# Shaping a minibinder against a MarR-type helix-turn-helix protein

A lone arginine supplied the only charge in a site otherwise made of two tyrosines and mostly small or nonpolar residues. The site belonged to an HTH MarR-type domain-containing protein from Actinomycetes, the target of an 89-residue minibinder.

Target sequence: MVQAEDAPLGYLLYRVGAALRPEVAAMLRPLGLTLPEFVCLRMLSMSPGLSSAELSRNAGVTPQAMNAVLRKLEDTGAVARPASASSGRALPATLTGPGRALLKRAEGAVRIADGRILAKLSAPQQREFKRMLDKLGSD

Starting binder: MEELLYDLVKAYIYLQEYAADGSSESKRKLIEQYKILREKVKKSGISDKKELKRIIDQLRDAEDQVPDDKEIRKAIKEIIKVLEEKLRR

Folding the sequences together gives this model.
């Protein structure tokens, strides 16, 4: 076994991600959501009007895949495109009331999945770990 | 598990490259890597049920990232099928 000190950072991050992403997906499944769908709902909640290109980058999927995600979310009633685009200008997708309620439940499920991964660390270690990740990910 | 880990990492990286650009070249690389992974899984003596389940869960997550591409999804499903057969033994 290669010691963590000798492993490339990207490999360590991959291993954590490989453990975390399936847990998140499993917790989202009873809500009828995939991880990219959850990311889409969250992004629309924070920034209505994002293009499908912007959404796809944050969800880690192609723009074509994001279009499929948006169509599914529209079909289920979580997302709507307002009919006020009569001028030929398409309005961006927005969350519906049911979509916001679904997002709230999904955020709770994600916290549970996060907790399962973090449980291997003590509470002080969890705080330090998040602080270090935030420091590495910020400008 | 460590014998498959390198190939799982490569598949993940190629998936992220395909997700970024959607190109025919990125798709080809990804499918070829899934074929390599499938063969290594078939030849592997891996029997640890926890590790088998972890790999299956990672591949299901990969399927969620390509909801629109039947060819890539088929390649992933073929690997999952082999892993599920090993899990049942």
């Amino acid at each position: 076994m290669v010691q963590a000190e000798d492993a490339p950072l990207g490999y360590l991050l991959y291993r954590v991600g490989a453990a975390l992403r399936p847990e998140v997906a499993a917790m989202l499944r009873p809500l009828g959501l995939t991880l990219p769908e959850f990311v889409c709902l969250r992004m629309l909640s924070m920034s209505p009007g994002l293009s499908s290109a912007e959404l796809s980058r944050n969800a880690g999927v192609t723009p074509q895949a994001m279009n499929a995600v948006l169509r599914k979310l529209e079909d289920t009633g979580a997302v709507a495109r307002p009919a006020s685009a009569s001028s030929g200008r398409a309005l961006p997708a927005t969350l519906t009331g049911p979509g916001r309620a679904l997002l709230k439940r999904a955020e709770g499920a994600v916290r549970i999945a996060d907790g399962r991964i973090l449980a291997k660390l003590s509470a002080p270690q969890q705080r330090e770990f998040k602080r270090m990740l935030d420091k590495l990910g910020s400008d | 598990m460590e014998e498959l880990l390198y190939d799982l990492v490569k598949a993940y990286i190629y998936l992220q490259e395909y997700a970024a650009d959607g190109s025919s070249e990125s798709k080809r690389k990804l499918i070829e890597q899934y074929k390599i992974l499938r063969e290594k899984v078939k030849k592997s003596g891996i029997s640890d049920k926890k590790e088998l389940k972890r790999i299956i869960d990672q591949l299901r997550d990969a399927e969620d990232q390509v909801p629109d591409d039947k060819e890539i999804r088929k390649a992933i499903k073929e690997i999952i099928k082999v892993l599920e057969e090993k899990l049942r033994r």

All structures and effects on binding came from computational prediction, and none was measured. Each round tested substitutions in the binder against the baseline, the best design up to that point.

## Round 1: Asp61Asn

Binder Asp61, in helix 3, lay against target Arg21 and formed a salt bridge with it. With asparagine there, the design was expected to be a weaker binder. It could not be placed reliably on the target. An amide keeps the shape but loses the charge, which the starting interface may have depended on.

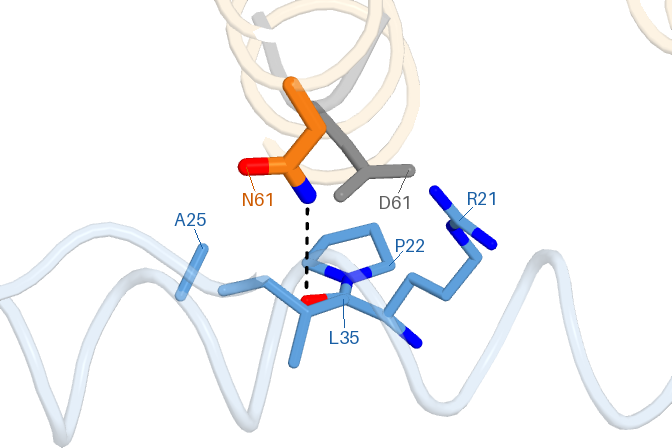
Asp61Asn near target Arg21 and Pro22, with the old side chain gray, the new one orange and target residues blue. Throughout, dashed lines are the polar contacts of just the one model drawn; the text follows the consensus of the predictions, so the two can differ.

## Round 2: Ala19Leu and Pro67Lys

Binder Ala19, in helix 1, touched target Val61 and made a backbone hydrogen bond to Thr62, while the binder's loop residue Pro67 rested on target Ala65. The pair was expected to weaken binding. No dependable complex emerged. Either longer side chain might have crowded the target, but their effects could not be separated.

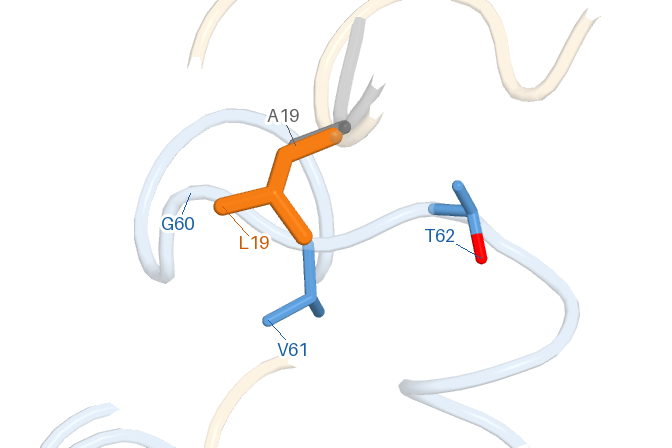
Ala19Leu, laid onto the earlier design's pose, beside target Gly60, Val61 and Thr62.

## Round 3: Asp68Glu

Binder Asp68 sat in the loop, against target Ala65. A weaker binder was predicted with glutamate, and its placement was uncertain. Since the charge was unchanged, the extra methylene may have been a poor fit.

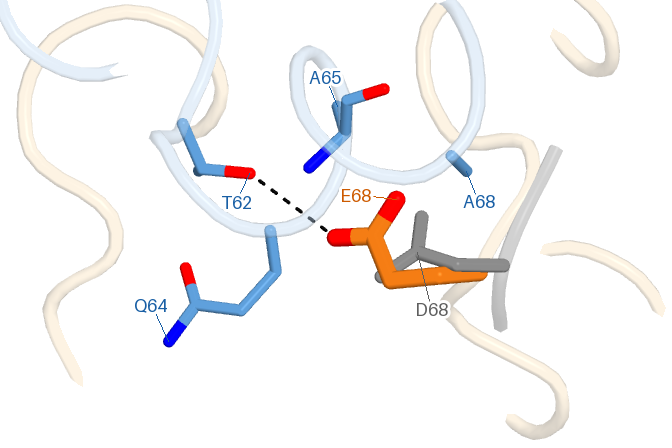
Asp68Glu near target Thr62, Gln64 and Ala65.

## Round 4: Asp57Met and Gln65Ile

In binder helix 3, Asp57 contacted target Pro22, while Gln65 only grazed target Arg21, Pro36, Gly60 and Val61. This variant was expected to bind more weakly. Without a trustworthy model of the complex, the loss could not be traced to either substitution.

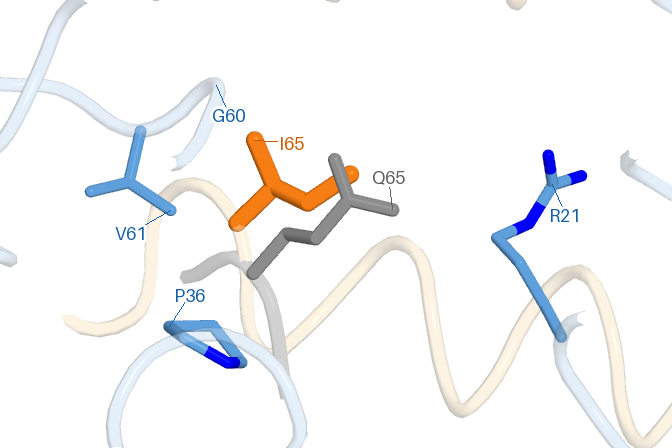
Gln65Ile among target Arg21, Pro36, Gly60 and Val61.

## Round 5: Gln65Tyr

Tyrosine replaced the same loosely engaged glutamine. The result was expected to be a much stronger binder and became the baseline.

Tyr65 packed against target Pro36 and Val61, probably giving these nonpolar residues a broad ring face that flexible, polar glutamine could not offer. Elsewhere, binder Leu5 gained contact with target Tyr14 and binder Tyr12 with target Arg21, although Ala19 lost its backbone hydrogen bond.

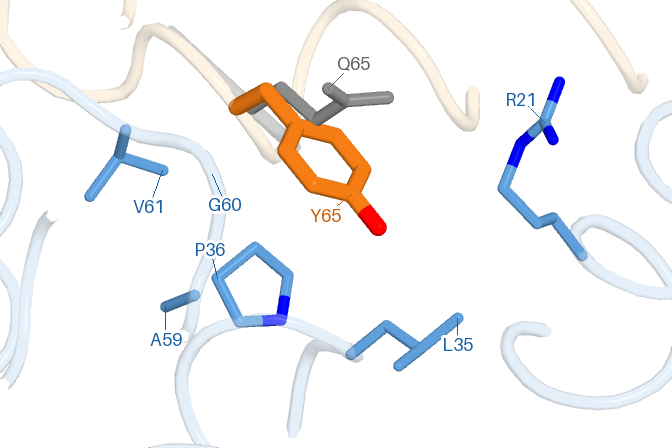
Gln65Tyr with target Pro36, Val61 and their neighbors.

## Round 6: Leu8Phe

Binder Leu8, in helix 1, only brushed target Tyr14. Phenylalanine left predicted binding about the same and was not kept. The ring came no more into play than leucine had, suggesting a peripheral position. Binder Leu5 and Gln58 lost a contact and a hydrogen bond, respectively, with target Tyr14, and Asp57 left target Pro22.

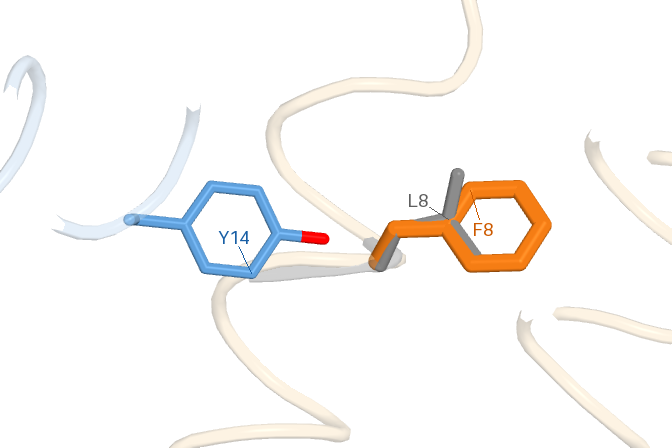
Leu8Phe beside target Tyr14.

## Round 7: Asp61Tyr and Tyr65Phe

These substitutions replaced the binder's salt-bridge partner for target Arg21 and removed the hydroxyl from its ring on target Pro36 and Val61. Together they were expected to make a much weaker binder. No reliable arrangement was found, and this round alone could not show which change mattered.

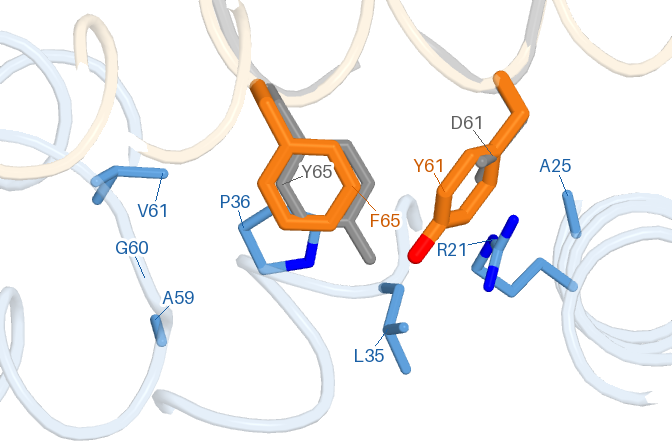
Asp61Tyr and Tyr65Phe near target Arg21, Pro36 and Val61.

## Round 8: Pro67Val

Binder Pro67 lay on target Ala65. The valine variant was expected to be an equally strong binder, so the baseline stood. Valine kept that contact, and binder Asp68 gained a hydrogen bond to target Thr62. A compact nonpolar side chain apparently sufficed, even without proline's rigid ring.

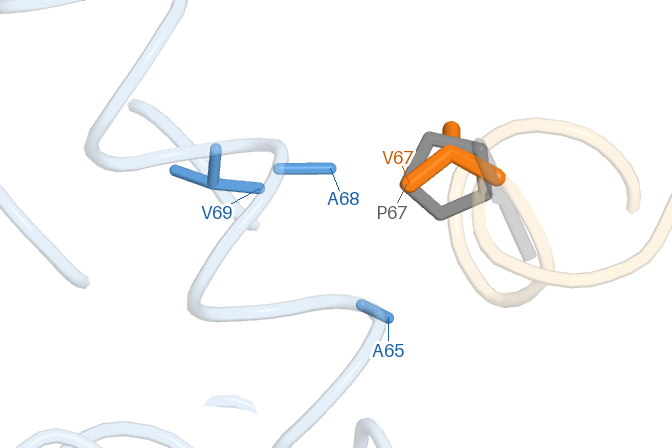
Pro67Val near target Ala65, Ala68 and Val69.

## Round 9: Asp61Tyr

The binder aspartate paired with target Arg21 was changed to tyrosine alone. Predicted binding fell sharply, and the complex was again poorly defined. A bulky neutral ring probably fitted badly beside the arginine while also giving up the salt bridge. This substitution could account for round 7, leaving the effect of Phe65 unknown.

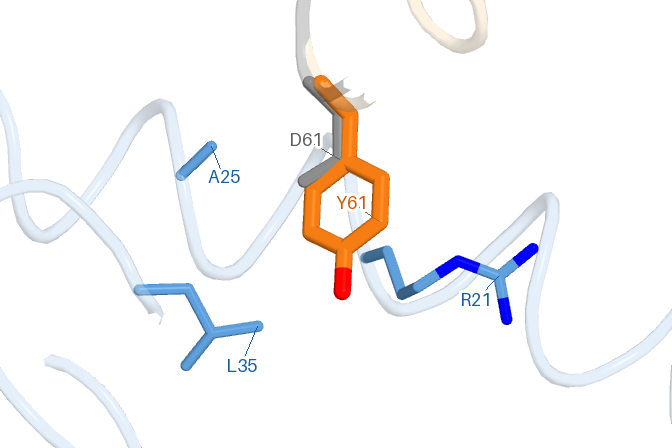
Asp61Tyr near target Arg21, Ala25 and Leu35.

## Round 10: Ala19Gly

The methyl group of binder Ala19 touched target Val61. Removing it gave neither a stronger nor a weaker predicted binder, and alanine stayed. Gly19 lost the packing but regained the backbone hydrogen bond to target Thr62, perhaps an even trade. Binder Leu5 and Gln58 also lost contact with target Tyr14 and Ala18, respectively.

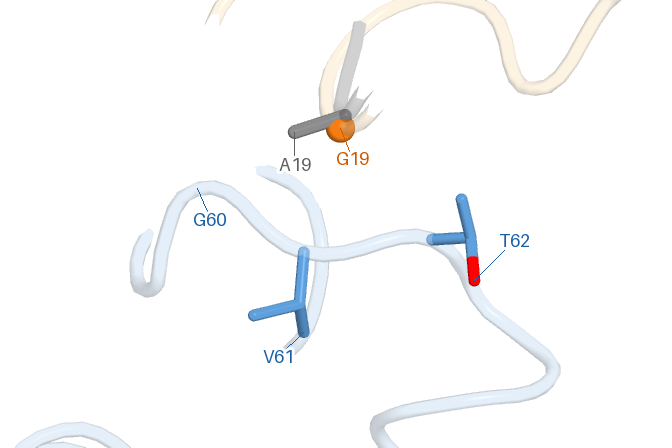
Ala19Gly beside target Gly60, Val61 and Thr62.

## Round 11: Leu8Met

Methionine was tried where binder Leu8 skimmed target Tyr14. Binding was expected to be essentially unchanged, and the substitution was set aside. Met8 was just as marginal, while the Leu5 contact and Gln58 hydrogen bond to that tyrosine disappeared. Position 8 seemed too far from the target for any of these three side chains to matter.

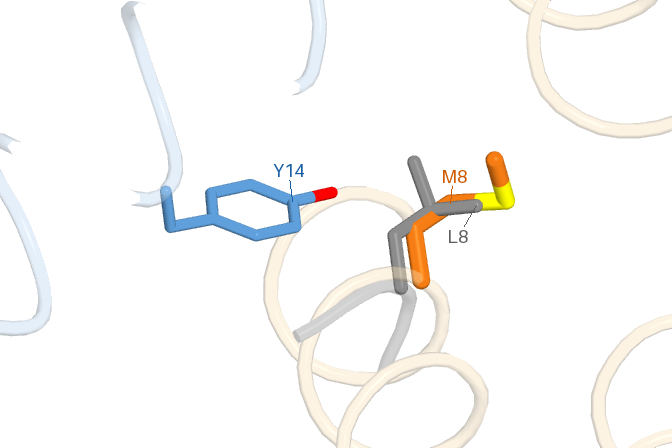
Leu8Met next to target Tyr14.

## Round 12: Tyr65Trp

Binder Tyr65 covered target Pro36 and Val61. Tryptophan was expected to give a weaker binder and was dropped.

It kept both contacts and reached target Leu35, while binder Asp64 gained target Pro36 and binder Pro67 gained target Ala68. The added contacts did not explain the loss. The larger ring system may have strained the fit, or tyrosine's hydroxyl may have been useful.

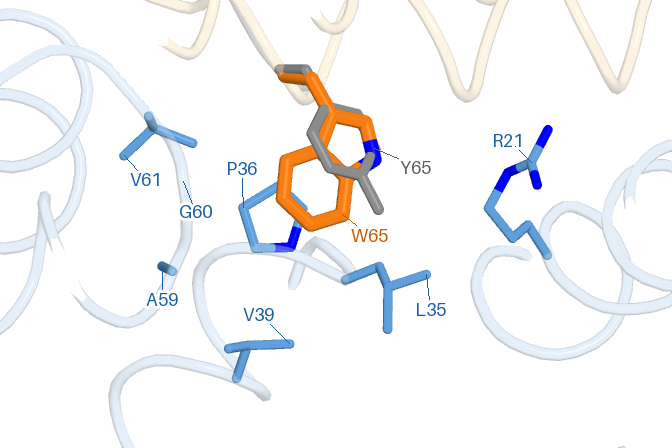
Tyr65Trp among target Leu35, Pro36 and Val61.

## Round 13: Asp68Gln

In the baseline, binder Asp68 touched target Gln64 and Ala65. A much weaker binder was expected with glutamine, and no convincing complex formed in the model. Both replacements tried here were longer than aspartate, suggesting that a short side chain suited this spot. The lost charge may have added to the cost.

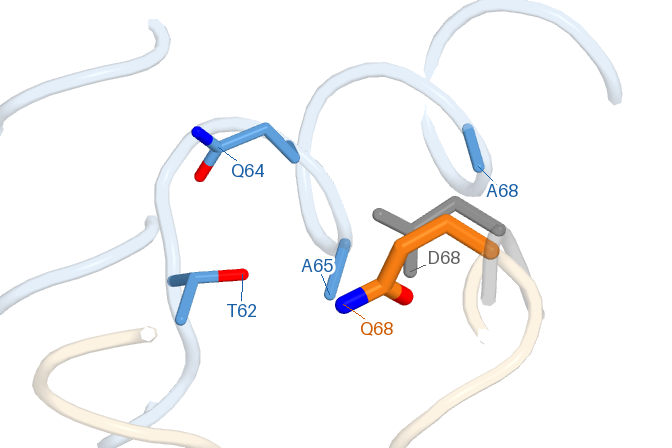
Asp68Gln near target Thr62, Gln64 and Ala65.

## Round 14: Asp57Ala

Binder Asp57 rested on target Pro22. The alanine variant was expected to bind about as well and was not carried forward. Alanine still reached the proline, so the carboxylate appeared dispensable against this nonpolar neighbor.

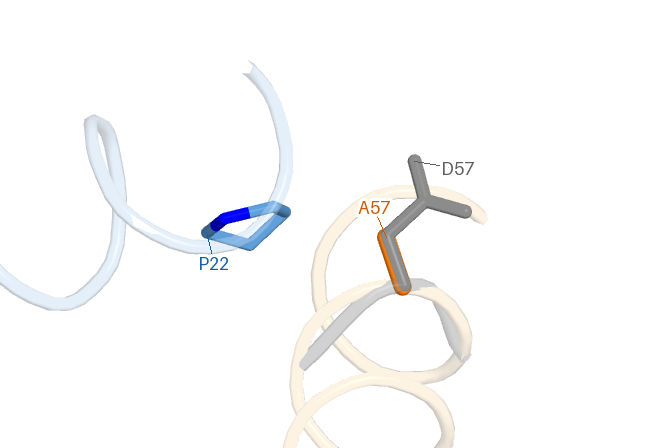
Asp57Ala beside target Pro22.

## Round 15: Leu5Glu and Val9Tyr

In binder helix 1, Leu5 contacted target Tyr11 and Tyr14, and Val9 contacted only Tyr14. The double variant was expected to be a stronger binder and became the baseline.

Tyr9 packed on both target tyrosines, whereas Glu5 scarcely met them, and binder Gln58 lost contact with target Ala18. The new ring plausibly took over the leucine's packing, though neither substitution was tested alone.

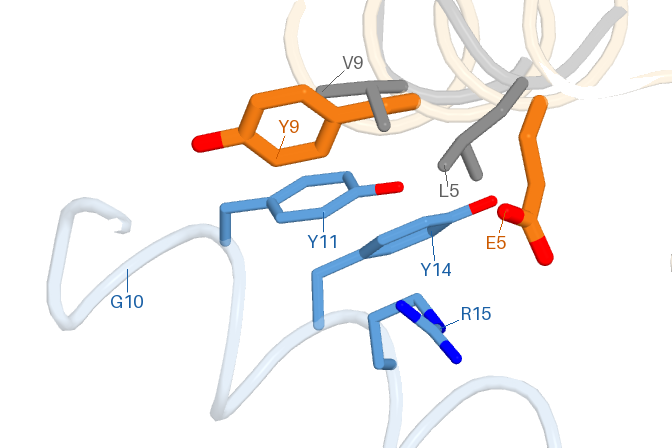
Val9Tyr and Leu5Glu near target Tyr11 and Tyr14.

## Round 16: Asp7Arg and Leu15Arg

Neither Asp7 nor Leu15, both in binder helix 1, had a consistent contact with the target. With two arginines, a stronger binder was predicted, and both were carried forward.

The contacts offered no explanation. Arg7 remained unengaged, Arg15 put a like charge near target Arg21, and binder Gln58 lost its hydrogen bond to target Tyr14. An indirect effect on the helix or on overall charge was possible.

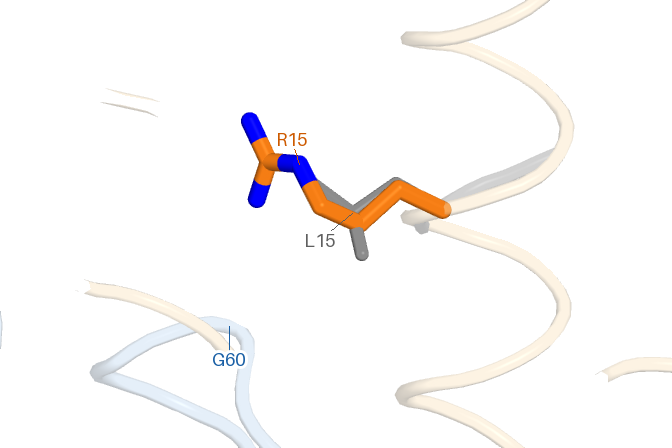
Leu15Arg near target Gly60.

## Round 17: Asp61Asn and Pro67Val

Binder Asp61 still formed its salt bridge with target Arg21, and Pro67 still lay on target Ala65. Changing both was expected to yield a comparable binder, so the baseline was retained.

Asn61 packed on the arginine without a salt bridge, Val67 kept the alanine contact, and binder Asp68 gained a hydrogen bond to target Thr62. Unlike in round 1, losing the charge was tolerated, perhaps because the accumulated substitutions or Val67 compensated.

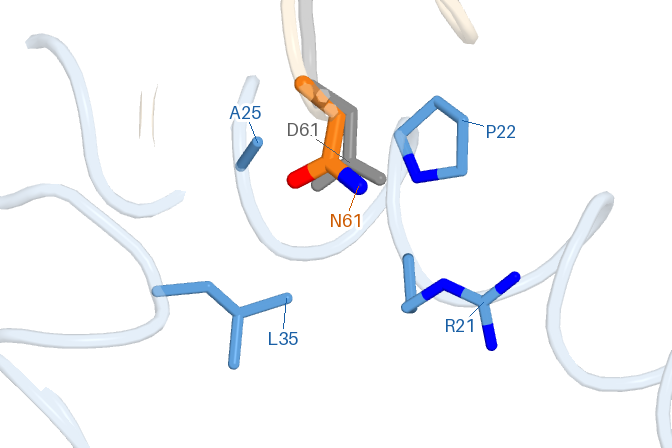
Asp61Asn near target Arg21, Pro22, Ala25 and Leu35.

## The resulting design

The best design came from round 16 and carried Leu5Glu, Asp7Arg, Val9Tyr, Leu15Arg and Gln65Tyr. It was expected to be a much stronger binder than the starting design, with a confidently modelled interface.

Final binder: MEELEYRLYKAYIYRQEYAADGSSESKRKLIEQYKILREKVKKSGISDKKELKRIIDQLRDAEDYVPDDKEIRKAIKEIIKVLEEKLRR

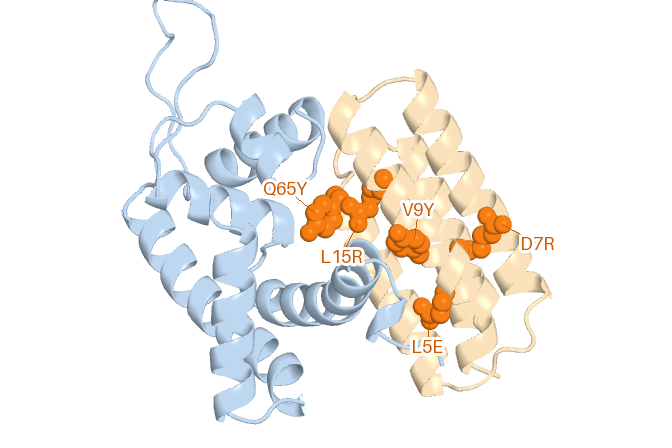
The final complex, with the target pale blue, the binder pale orange and side chains that differ from the start as orange spheres.

## What this target wants from a binder

The predictions favored tyrosine at binder position 65, against target Pro36 and Val61, which gave the clearest gain from a single substitution. They also favored an aromatic face on helix 1, with Tyr9 (introduced alongside Glu5) on target Tyr11 and Tyr14, and Tyr12 on target Tyr14 and Arg21.

Opposite target Arg21, they favored a small polar side chain at binder position 61. Aspartate was the safer choice, as asparagine was tolerated only in a later design that also carried Val67. Near target Ala65, they favored aspartate at binder position 68 and accepted proline or valine at 67. Binder Tyr18, Ala19 and Asp64 completed the interface on target Thr62, Val61 and Thr34, respectively.

Binder positions 8 and 57 were indifferent to the single substitutions tried, and the Arg7 and Arg15 pair helped predicted binding for unclear reasons. The predictions argued mainly against excess size: tyrosine at 61, tryptophan at 65, and glutamate or glutamine at 68.